Scientist: A tryptophan on one of the target's helices stands out at this site. The target is an MmcQ/YjbR family DNA-binding protein from Erysipelothrix, and the binder is a nanobody, numbered sequentially rather than by an antibody scheme.

Target: MKPEKIKQVCLQNKGTVYDFKEEWNAERALVGGKMYLMMGTNKEGDPIVTVKAEPSEGARYREMYPGIITEGYYMNKVHWISIRMDKEVDETLIETLINESYELIFKSLTKKMQTEIK

Starting nanobody: EVQLVESGGGLVQPGGSLRLSCAASGYTVSDLINGWYRQAPGKGREFVAAIFIDGATKYADSVKGRFTISRDNSKNTVYLQMNSLRAEDTAVYYCAAEDIGAGSKIYWGQGTQVTVSS

Modelled complex:
Amino acid sequence: MKPEKIKQVCLQNKGTVYDFKEEWNAERALVGGKMYLMMGTNKEGDPIVTVKAEPSEGARYREMYPGIITEGYYMNKVHWISIRMDKEVDETLIETLINESYELIFKSLTKKMQTEIK
Amino acid sequence: EVQLVESGGGLVQPGGSLRLSCAASGYTVSDLINGWYRQAPGKGREFVAAIFIDGATKYADSVKGRFTISRDNSKNTVYLQMNSLRAEDTAVYYCAAEDIGAGSKIYWGQGTQVTVSS
């Protein structure tokens, strides 16, 4: 999936702010001020997208896609996964993972903030 | 309330070393992204180093190989080890903490002066 399409998928989620953090050389998607996606490189310079996942689901995806889906770089390894963007990955899976990350973060917002966004 | 207090600045000769400390309160240093920035006279504030939640680090090109960011979770403290100091490293150094779950707010310390002079 191309980086521009990643941004477009994120922007379809209500209340998304998409920015570039120059200090990290990374793009981010946020909702209610909380990040749900980071796009950049791992320590070897490989392109990755990092998203939040339920711990059991994250573990399952890492087992199914070894070397492609890994523990989240830069983030809590229990709750975050990284997807290698230089590998062949079903685009529907990537969209699902992005949208699930959005929902996890959205549901962690206060009820007032959820109402104001939706 | 997040508070950051820097120490360890001072006057040092070119080629010398300093270790800056940043005592953090109001958060656990392993829960946020911690960093160091600096501001030289007549310049804007520039990124120096960051340590991410998983312990991964990023550095500005101008300091790679000379500076090391680290943290001690038991002391809730972030460090910047500065080796092979140069005149151009002269600046006020600021500790920073970024909470990606709080509107991407950056918390700043008050700064500590580092002067590299022969």
């Amino acid at each position: 999936m191309k980086p521009e399409k990643i941004k477009q998928v994120c922007l379809q989620n209500k209340g998304t702010v998409y920015d570039f953090k120059e200090e990290w050389n990374a793009e981010r998607a946020l909702v209610g001020g909380k990040m749900y996606l980071m796009m950049g490189t791992n320590k070897e310079g490989d392109p990755i997208v990092t998203v939040k996942a339920e711990p059991s689901e994250g573990a399952r995806y890492r087992e199914m896609y070894p070397g492609i889906i890994t523990e989240g770089y830069y983030m809590n390894k229990v709750h975050w996964i990284s997807i290698r963007m230089d590998k062949e990955v079903d685009e529907t899976l990537i969209e699902t993972l992005i949208n699930e990350s959005y929902e996890l973060i959205f549901k962690s917002l206060t009820k007032k903030m959820q109402t104001e966004i939706k | 309330e997040v508070q950051l207090v820097e120490s360890g600045g001072g006057l040092v000769q070119p080629g010398g070393s300093l270790r800056l400390s940043c005592a953090a309160s109001g958060y656990t240093v392993s829960d946020l992204i911690n960093g160091w920035y600096r501001q030289a006279p007549g310049k804007g504030r520039e990124f120096v180093a960051a340590i991410f939640i998983d312990g991964a680090t990023k550095y500005a090109d101008s300091v790679k190989g000379r500076f090391t960011i680290s943290r001690d979770n038991s002391k809730n403290t972030v460090y910047l080890q500065m080796n092979s100091l140069r005149a151009e490293d002269t600046a006020v150094y600021y500790c920073a903490a970024e909470d990606i779950g709080a509107g991407s707010k950056i918390y700043w310390g008050q700064g500590t002066q580092v002067t590299v002079s022969s």

How do they meet?

Colleague: That tryptophan, target Trp24, touches all three binding loops. CDR2 also lies against target Tyr74, and CDR3 reaches target Arg28 and Met35. The structures and every rise or fall in binding are computed, with no confirmation by measurement. Each design is compared with the baseline, the best one so far.

Scientist: Is binding lost with p.Ile33Leu/p.Ile100Glu/p.Gly101Pro?

Colleague: Yes, predicted binding declines. Ile33 in CDR1 and Ile100 in CDR3 both rest against target Trp24, and Ile100 also meets target Met35 and Met75. The variant has no reliable pose. A charge among those nonpolar groups, or proline's rigidity, could be responsible.

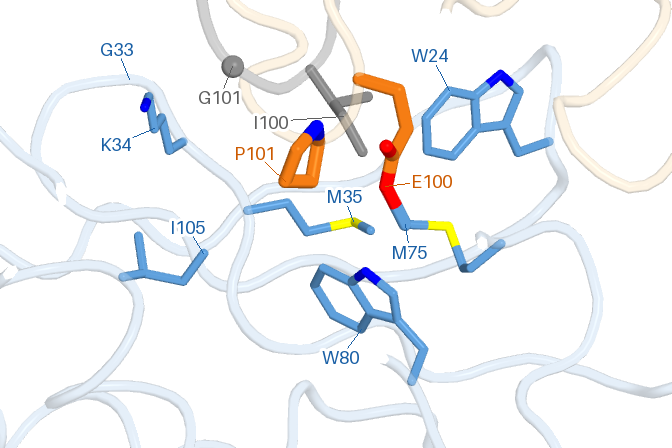
The edits p.Ile100Glu/p.Gly101Pro, with old side chains gray, new ones orange, and target residues including Trp24, Met35 and Met75 blue. Throughout, dashed lines are the polar contacts of just the one model drawn; a bond that most other predictions lack is treated as absent in the text.

Scientist: I'm tempted to drop p.Asp54Gly/p.Gly101Ile/p.Ser104Gly. Would I miss a better binder?

Colleague: No, drop it; predicted binding declines. Asp54 in CDR2 forms a salt bridge with target Lys77, and Ser104 in CDR3 hydrogen-bonds to target Arg28. Glycine has no side chain for either job, though the new arrangement is too uncertain to confirm that explanation.

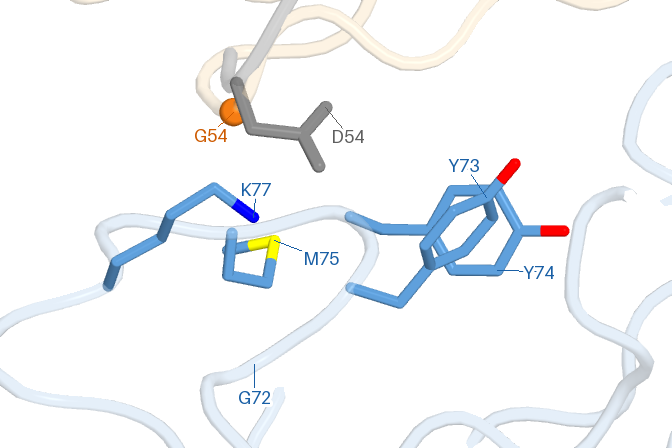
The edit p.Asp54Gly beside target Tyr74 and Lys77.

Scientist: Is p.Asp54Asn/p.Ile100Pro/p.Gly101Ala an upgrade over the baseline?

Colleague: No, it's a predicted downgrade, with no dependable placement. Asparagine lacks the charge that pairs with target Lys77. Proline lacks an amide hydrogen and could disturb the backbone hydrogen bond between binder Ile100 and target Met35.

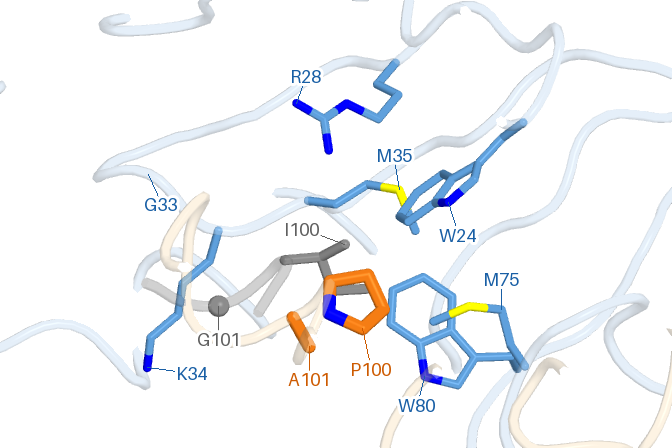
The edits p.Ile100Pro/p.Gly101Ala near target Trp24, Met35 and Met75.

Scientist: Is binding lost with p.Gly101Glu?

Colleague: No, a gain is predicted, and this becomes the baseline. Gly101 in CDR3 only grazes target Gly33 and Lys34, whereas glutamate reaches target Lys52 for a salt bridge. That pairing seems to outweigh losing the hydrogen bond between the backbones of binder Asp54 and target Tyr74.

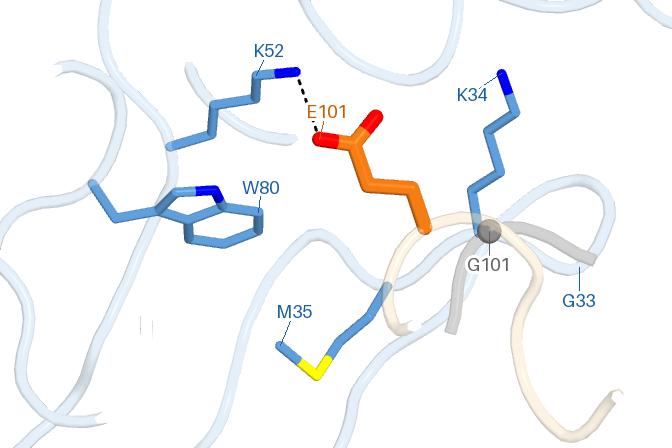
The edit p.Gly101Glu with target Gly33, Lys34 and Lys52.

Scientist: Would dropping p.Ala56Phe mean missing a better binder?

Colleague: No, drop it; modelled binding declines. At this CDR2 position, the ring keeps alanine's contact with target Tyr74 and adds target Lys43, but binder Lys58 loses its packing against that tyrosine. The extra bulk may crowd out a neighbour.

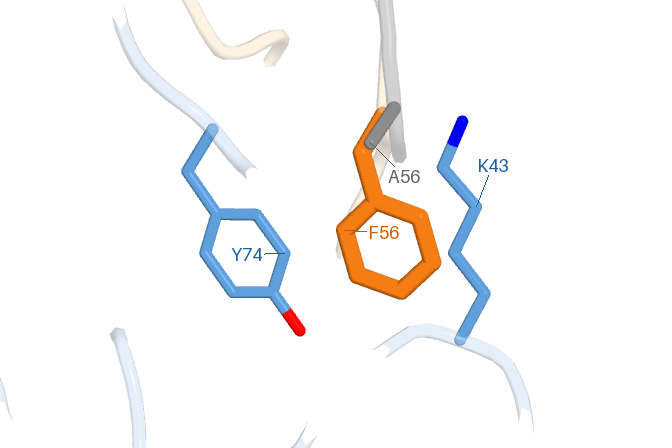
The edit p.Ala56Phe with target Lys43 and Tyr74.

Scientist: Is p.Ile53Trp/p.Glu101Ser/p.Ala102Leu an upgrade?

Colleague: No, it's a large predicted downgrade, without a trustworthy pose. Ile53 in CDR2 fits against target Met75 and Asn76, where tryptophan may be too big. Serine also removes the charge facing target Lys52, and leucine adds bulk where binder Ala102 just brushes target Gly33 and Lys34.

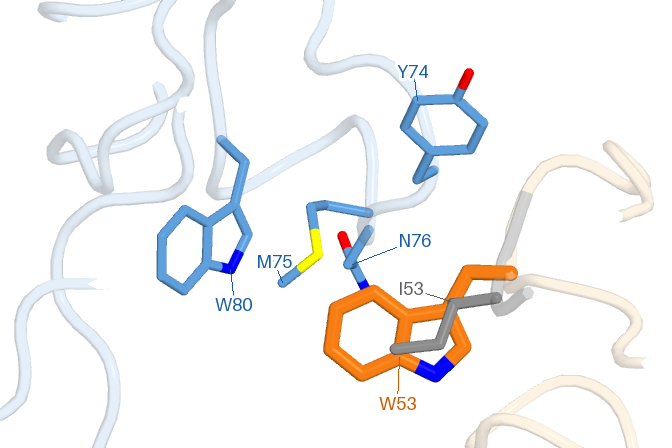
The edit p.Ile53Trp near target Tyr74, Met75 and Asn76.

Scientist: Is binding lost with p.Phe52Leu/p.Ile100Asn/p.Glu101Asp?

Colleague: Yes, predicted binding falls sharply. In CDR2, Leu52 still touches target Trp24 and Tyr74. Binder Asn100 hydrogen-bonds to the backbone of target Met35 but gives up isoleucine's packing against target Trp24 and Met75. The shorter Asp101 trades the bridge to target Lys52 for a backbone hydrogen bond to target Lys34. Both losses plausibly contribute.

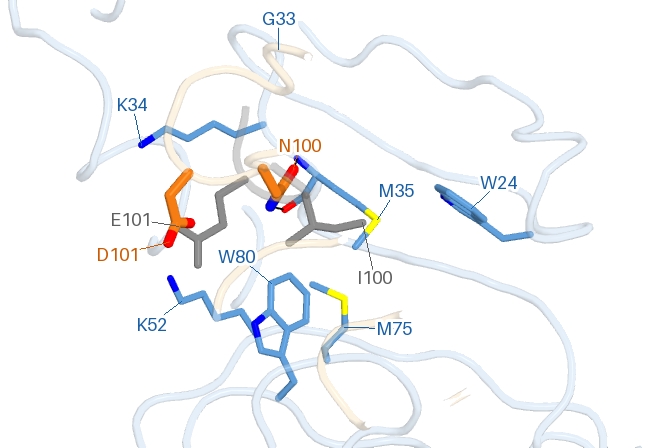
The edits p.Ile100Asn/p.Glu101Asp with target Trp24, Lys34, Met35 and Lys52.

Scientist: If I discard p.Ile53Val/p.Asp54Trp/p.Glu101Asp, do I miss an improvement?

Colleague: No, discard it; computed binding is far weaker, and the pose is unresolved. Both acids involved make salt bridges in the baseline. Tryptophan cannot replace the one to target Lys77, and aspartate may fall short of target Lys52. Valine also offers target Met75 less surface.

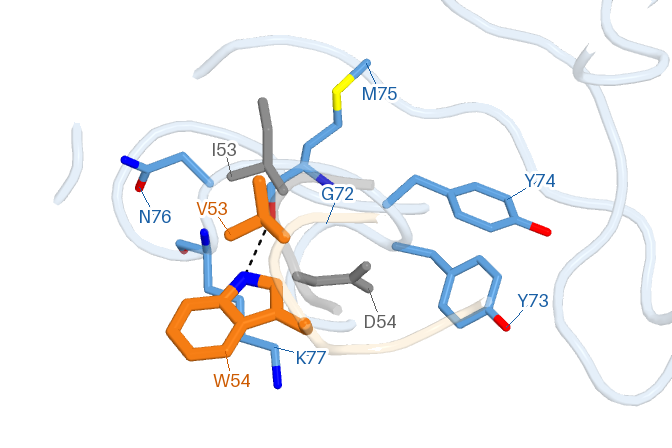
The edits p.Ile53Val/p.Asp54Trp beside target Tyr74, Met75 and Lys77.

Scientist: Is p.Asp54Lys an upgrade over the baseline?

Colleague: No, it's a steep predicted downgrade. Binder Asp54 hydrogen-bonds to the backbone of target Tyr74 and pairs with target Lys77. Lysine cannot accept that bond and would probably repel the target lysine. This edit alone leaves no convincing pose.

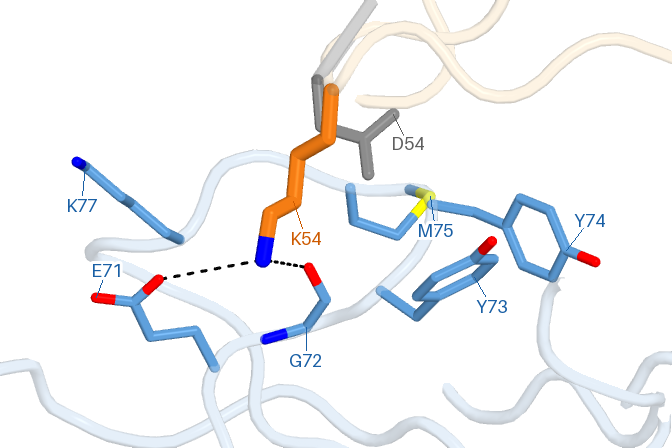
The edit p.Asp54Lys with target Tyr74 and Lys77.

Scientist: Does p.Ile53Tyr cost binding?

Colleague: Yes, predicted binding declines. Tyrosine keeps the backbone hydrogen bond to target Tyr74, but its packing shifts from target Met75 and Asn76 to Tyr74 and Met75. The smaller, branched isoleucine may fit this loop more snugly.

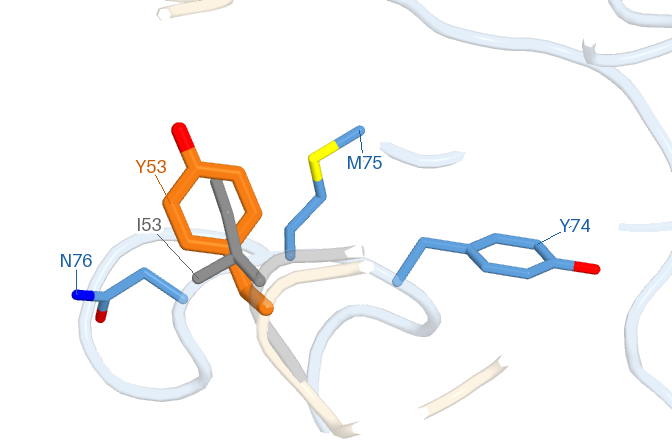
The edit p.Ile53Tyr beside target Tyr74, Met75 and Asn76.

Scientist: I'm tempted to drop p.Ile33Val/p.Lys58Arg/p.Gly103Tyr. Would I miss a better binder?

Colleague: Yes, keep it; it's predicted to bind better and becomes the baseline. Binder Val33 and Arg58 both retain contact with target Trp24. Arginine leaves target Tyr74 and hydrogen-bonds to the backbone of target Glu23, a natural role for its guanidinium group. Binder Tyr103 keeps glycine's backbone bond to target Gly33.

Elsewhere, binder Ala56 gains target Tyr73, and binder Ile100 gains target Arg28 and Tyr74. Binder Glu101 leaves target Lys52 and lies against target Met75 and Trp80, so that bridge appears dispensable. No single edit can take the credit.

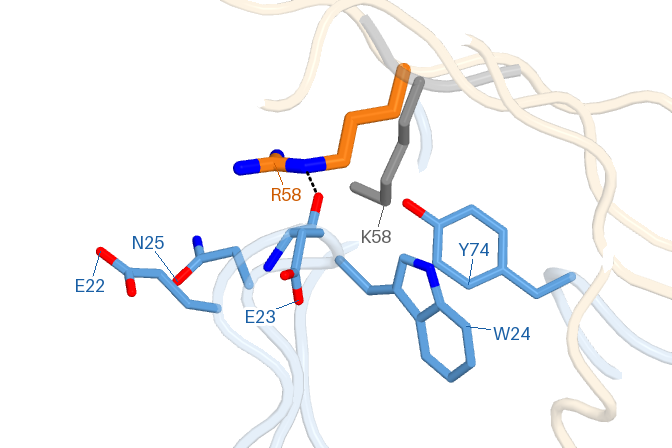
The edit p.Lys58Arg with target Glu23, Trp24 and Tyr74.

Scientist: Is p.Arg58His/p.Glu98Tyr/p.Tyr103Arg an upgrade?

Colleague: No, it's a modelled downgrade. Binder His58 keeps the bond to target Glu23, but it and Val33 lose contact with target Trp24. In CDR3, Tyr98 exchanges a salt bridge to target Lys21 for a hydrogen bond to that tryptophan. Binder Arg103 pairs with target Asp19 but approaches target Arg28, where repulsion may offset the gain.

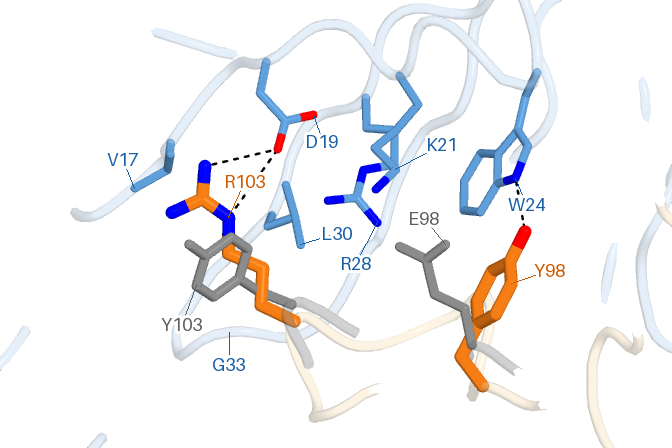
The edits p.Glu98Tyr/p.Tyr103Arg with target Asp19, Lys21, Trp24 and Arg28.

Scientist: Is binding lost with p.Ile106Leu?

Colleague: Yes, computed binding declines. Neither side chain at this CDR3 position steadily touches the target. However, binder Ile100 loses its backbone bond to target Arg28 and its packing against target Met38 and Tyr74, suggesting an indirect effect on loop shape.

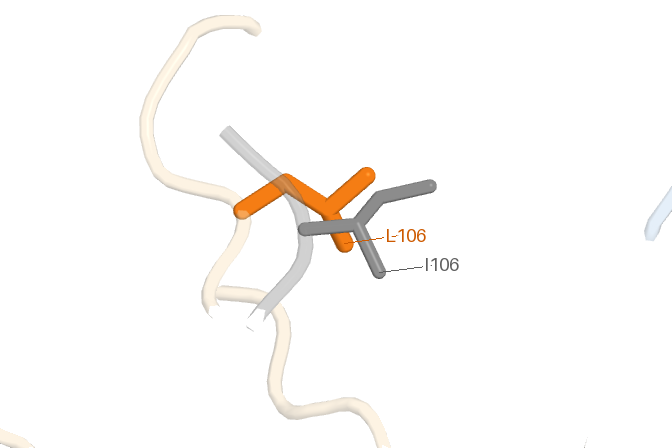
The edit p.Ile106Leu, with no target residue close enough to draw.

Scientist: Would leaving out p.Asp54Tyr/p.Glu101Phe/p.Tyr103Val lose me a better binder?

Colleague: No, leave it out; predicted binding drops heavily, and no reliable pose emerges. Tyrosine removes the charge paired with target Lys77. Phenylalanine puts a rigid ring where binder Glu101 fits against target Met75 and Trp80. Valine might strain the backbone bond to target Gly33, but these effects can't be separated.

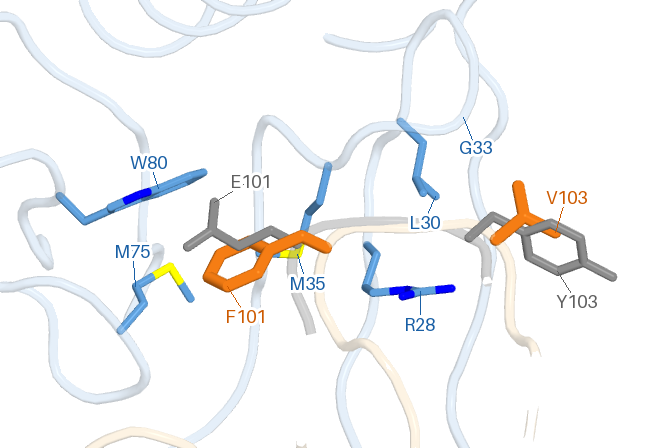
The edits p.Glu101Phe/p.Tyr103Val near target Gly33, Met75 and Trp80.

Scientist: Is p.Leu32Phe an upgrade over the baseline?

Colleague: No, it's a predicted downgrade. This CDR1 position has no stable target contact before or after, yet CDR3's contacts shift. Binder Glu101 regains target Lys52 but leaves Met75, binder Tyr103 gains packing against target Leu30 and Gly33, and binder Ile100 loses target Arg28 and Met38. That mixed exchange doesn't clearly explain the decline.

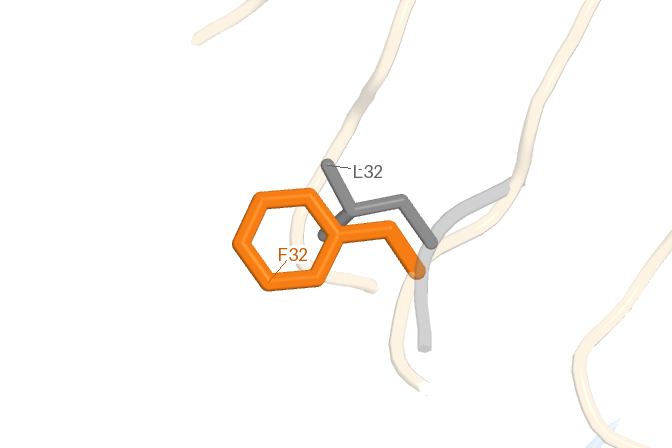
The edit p.Leu32Phe, with no target residue within drawing range.

Scientist: Is binding lost with p.Leu32Phe/p.Ala102Gly/p.Ser104Asp?

Colleague: No, predicted binding improves, and all three edits enter the baseline. Binder Ser104 has no steady contact beforehand, whereas Asp104 forms a salt bridge with target Arg28, rests against target Leu30 and makes a backbone bond with target Gly33, despite the like charge of nearby target Asp19. Binder Gly102 gives up alanine's backbone bond to that arginine.

Binder Ile100 exchanges target Arg28, Met38 and Tyr74 for Met35, and binder Glu101 gains a hydrogen bond to target Trp80. Since Phe32 still makes no steady contact and fares worse alone, the CDR3 pair is the likelier cause.

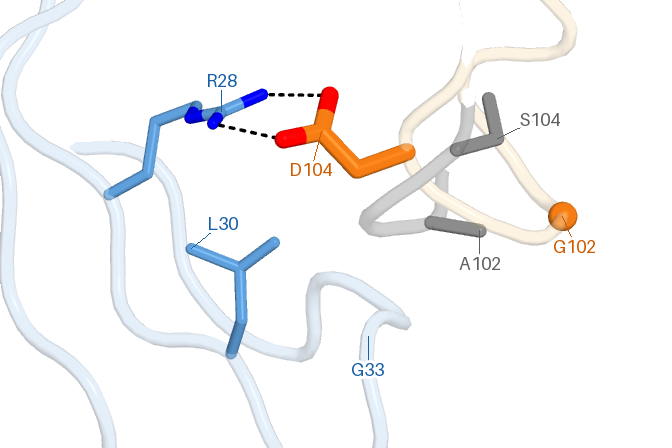
The edits p.Ala102Gly/p.Ser104Asp with target Arg28, Leu30 and Gly33, the old binder overlaid on the new pose.

Scientist: I'm tempted to drop p.Phe52Tyr. Would I miss an improvement?

Colleague: No, drop it; predicted binding is much weaker. Either ring touches target Trp24 and Tyr74, while binder Ala56 loses target Tyr73 and binder Glu101 gains target Met75. The added hydroxyl may be hard to accommodate among those aromatics, but the contacts don't explain so large a fall.

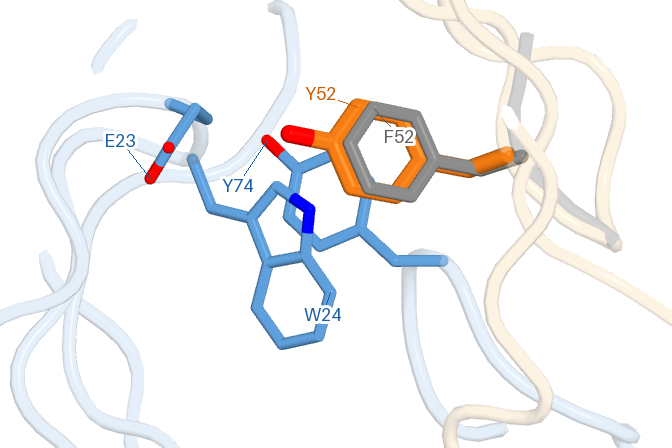
The edit p.Phe52Tyr with target Glu23, Trp24 and Tyr74.

Scientist: Is p.Glu98Asp an upgrade?

Colleague: No, it's a computed downgrade. Aspartate keeps the salt bridge to target Lys21 and adds contact with target Trp24, while binder Tyr37 gains a hydrogen bond to target Glu23. Those contacts leave the decline unexplained; perhaps the shorter acid pairs with poorer geometry.

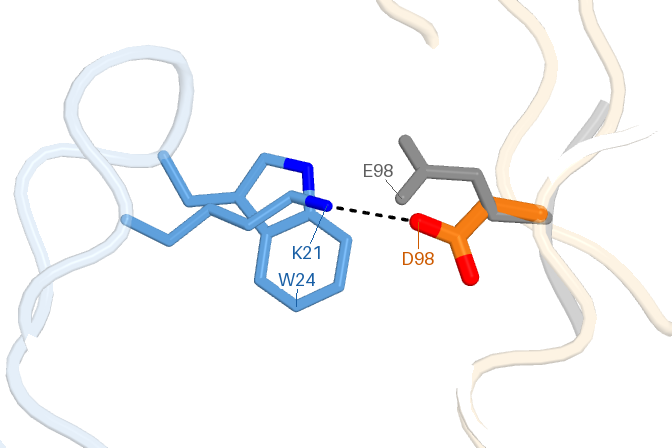
The edit p.Glu98Asp beside target Lys21 and Trp24.

Scientist: Is binding lost with p.Asp54Tyr/p.Tyr103Gly/p.Asp104His?

Colleague: Yes, predicted binding declines greatly, and the nanobody can't be placed with confidence. The edits remove the acids paired with target Lys77 and Arg28, along with the ring lying against target Gly33 and Lys34. Any of these could contribute.

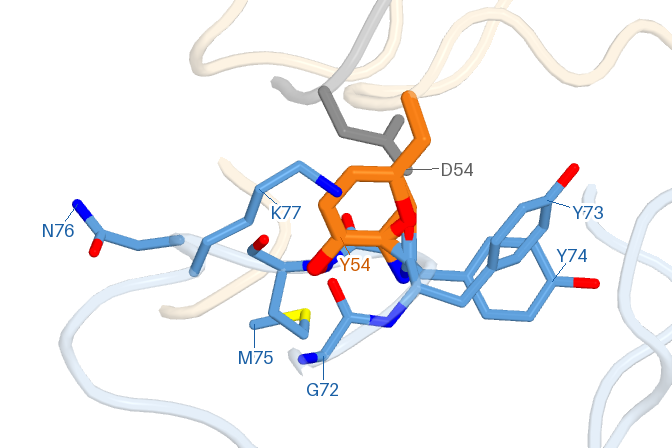
The edit p.Asp54Tyr near target Tyr74, Asn76 and Lys77.

Scientist: Which design comes out best overall?

Colleague: The one carrying p.Leu32Phe/p.Ile33Val/p.Lys58Arg/p.Gly101Glu/p.Ala102Gly/p.Gly103Tyr/p.Ser104Asp. It is predicted to bind far better than the start, with a confidently modelled interface.

Its sequence: EVQLVESGGGLVQPGGSLRLSCAASGYTVSDFVNGWYRQAPGKGREFVAAIFIDGATRYADSVKGRFTISRDNSKNTVYLQMNSLRAEDTAVYYCAAEDIEGYDKIYWGQGTQVTVSS

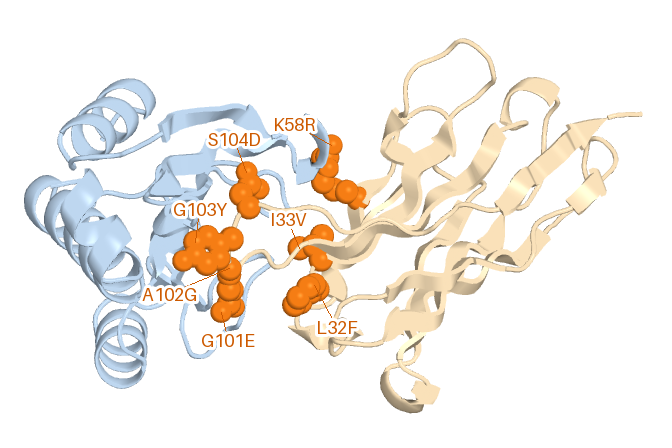
The whole final complex, with the target pale blue, the binder pale orange and side chains that differ from the start as orange spheres.

Scientist: So what does this target want from a binder?

Colleague: The predictions favor nonpolar packing around target Trp24, Tyr74 and Met75, supplied by binder Phe52, Ile53 and Ile100, with a small Ala56 alongside. Binder Arg58 bonds to the backbone of target Glu23, which framework Tyr37 and Phe47 also touch.

Around that core, they favor well-placed acids: Asp54 for target Lys77, the longer Glu98 for target Lys21, and Asp104 for target Arg28, with Glu101 hydrogen-bonding to target Trp80 and the backbone of Asn76. Support for binder Arg58, Ile100 and Asp104 comes only from combined edits.

On the binder, they argue against a hydroxyl on the ring at 52, aromatic bulk at 53 or 56, and replacing Asp54, especially with lysine. Even conservative edits away from the target, as at binder Ile106, deserve caution, because they may move the loop that makes the contacts.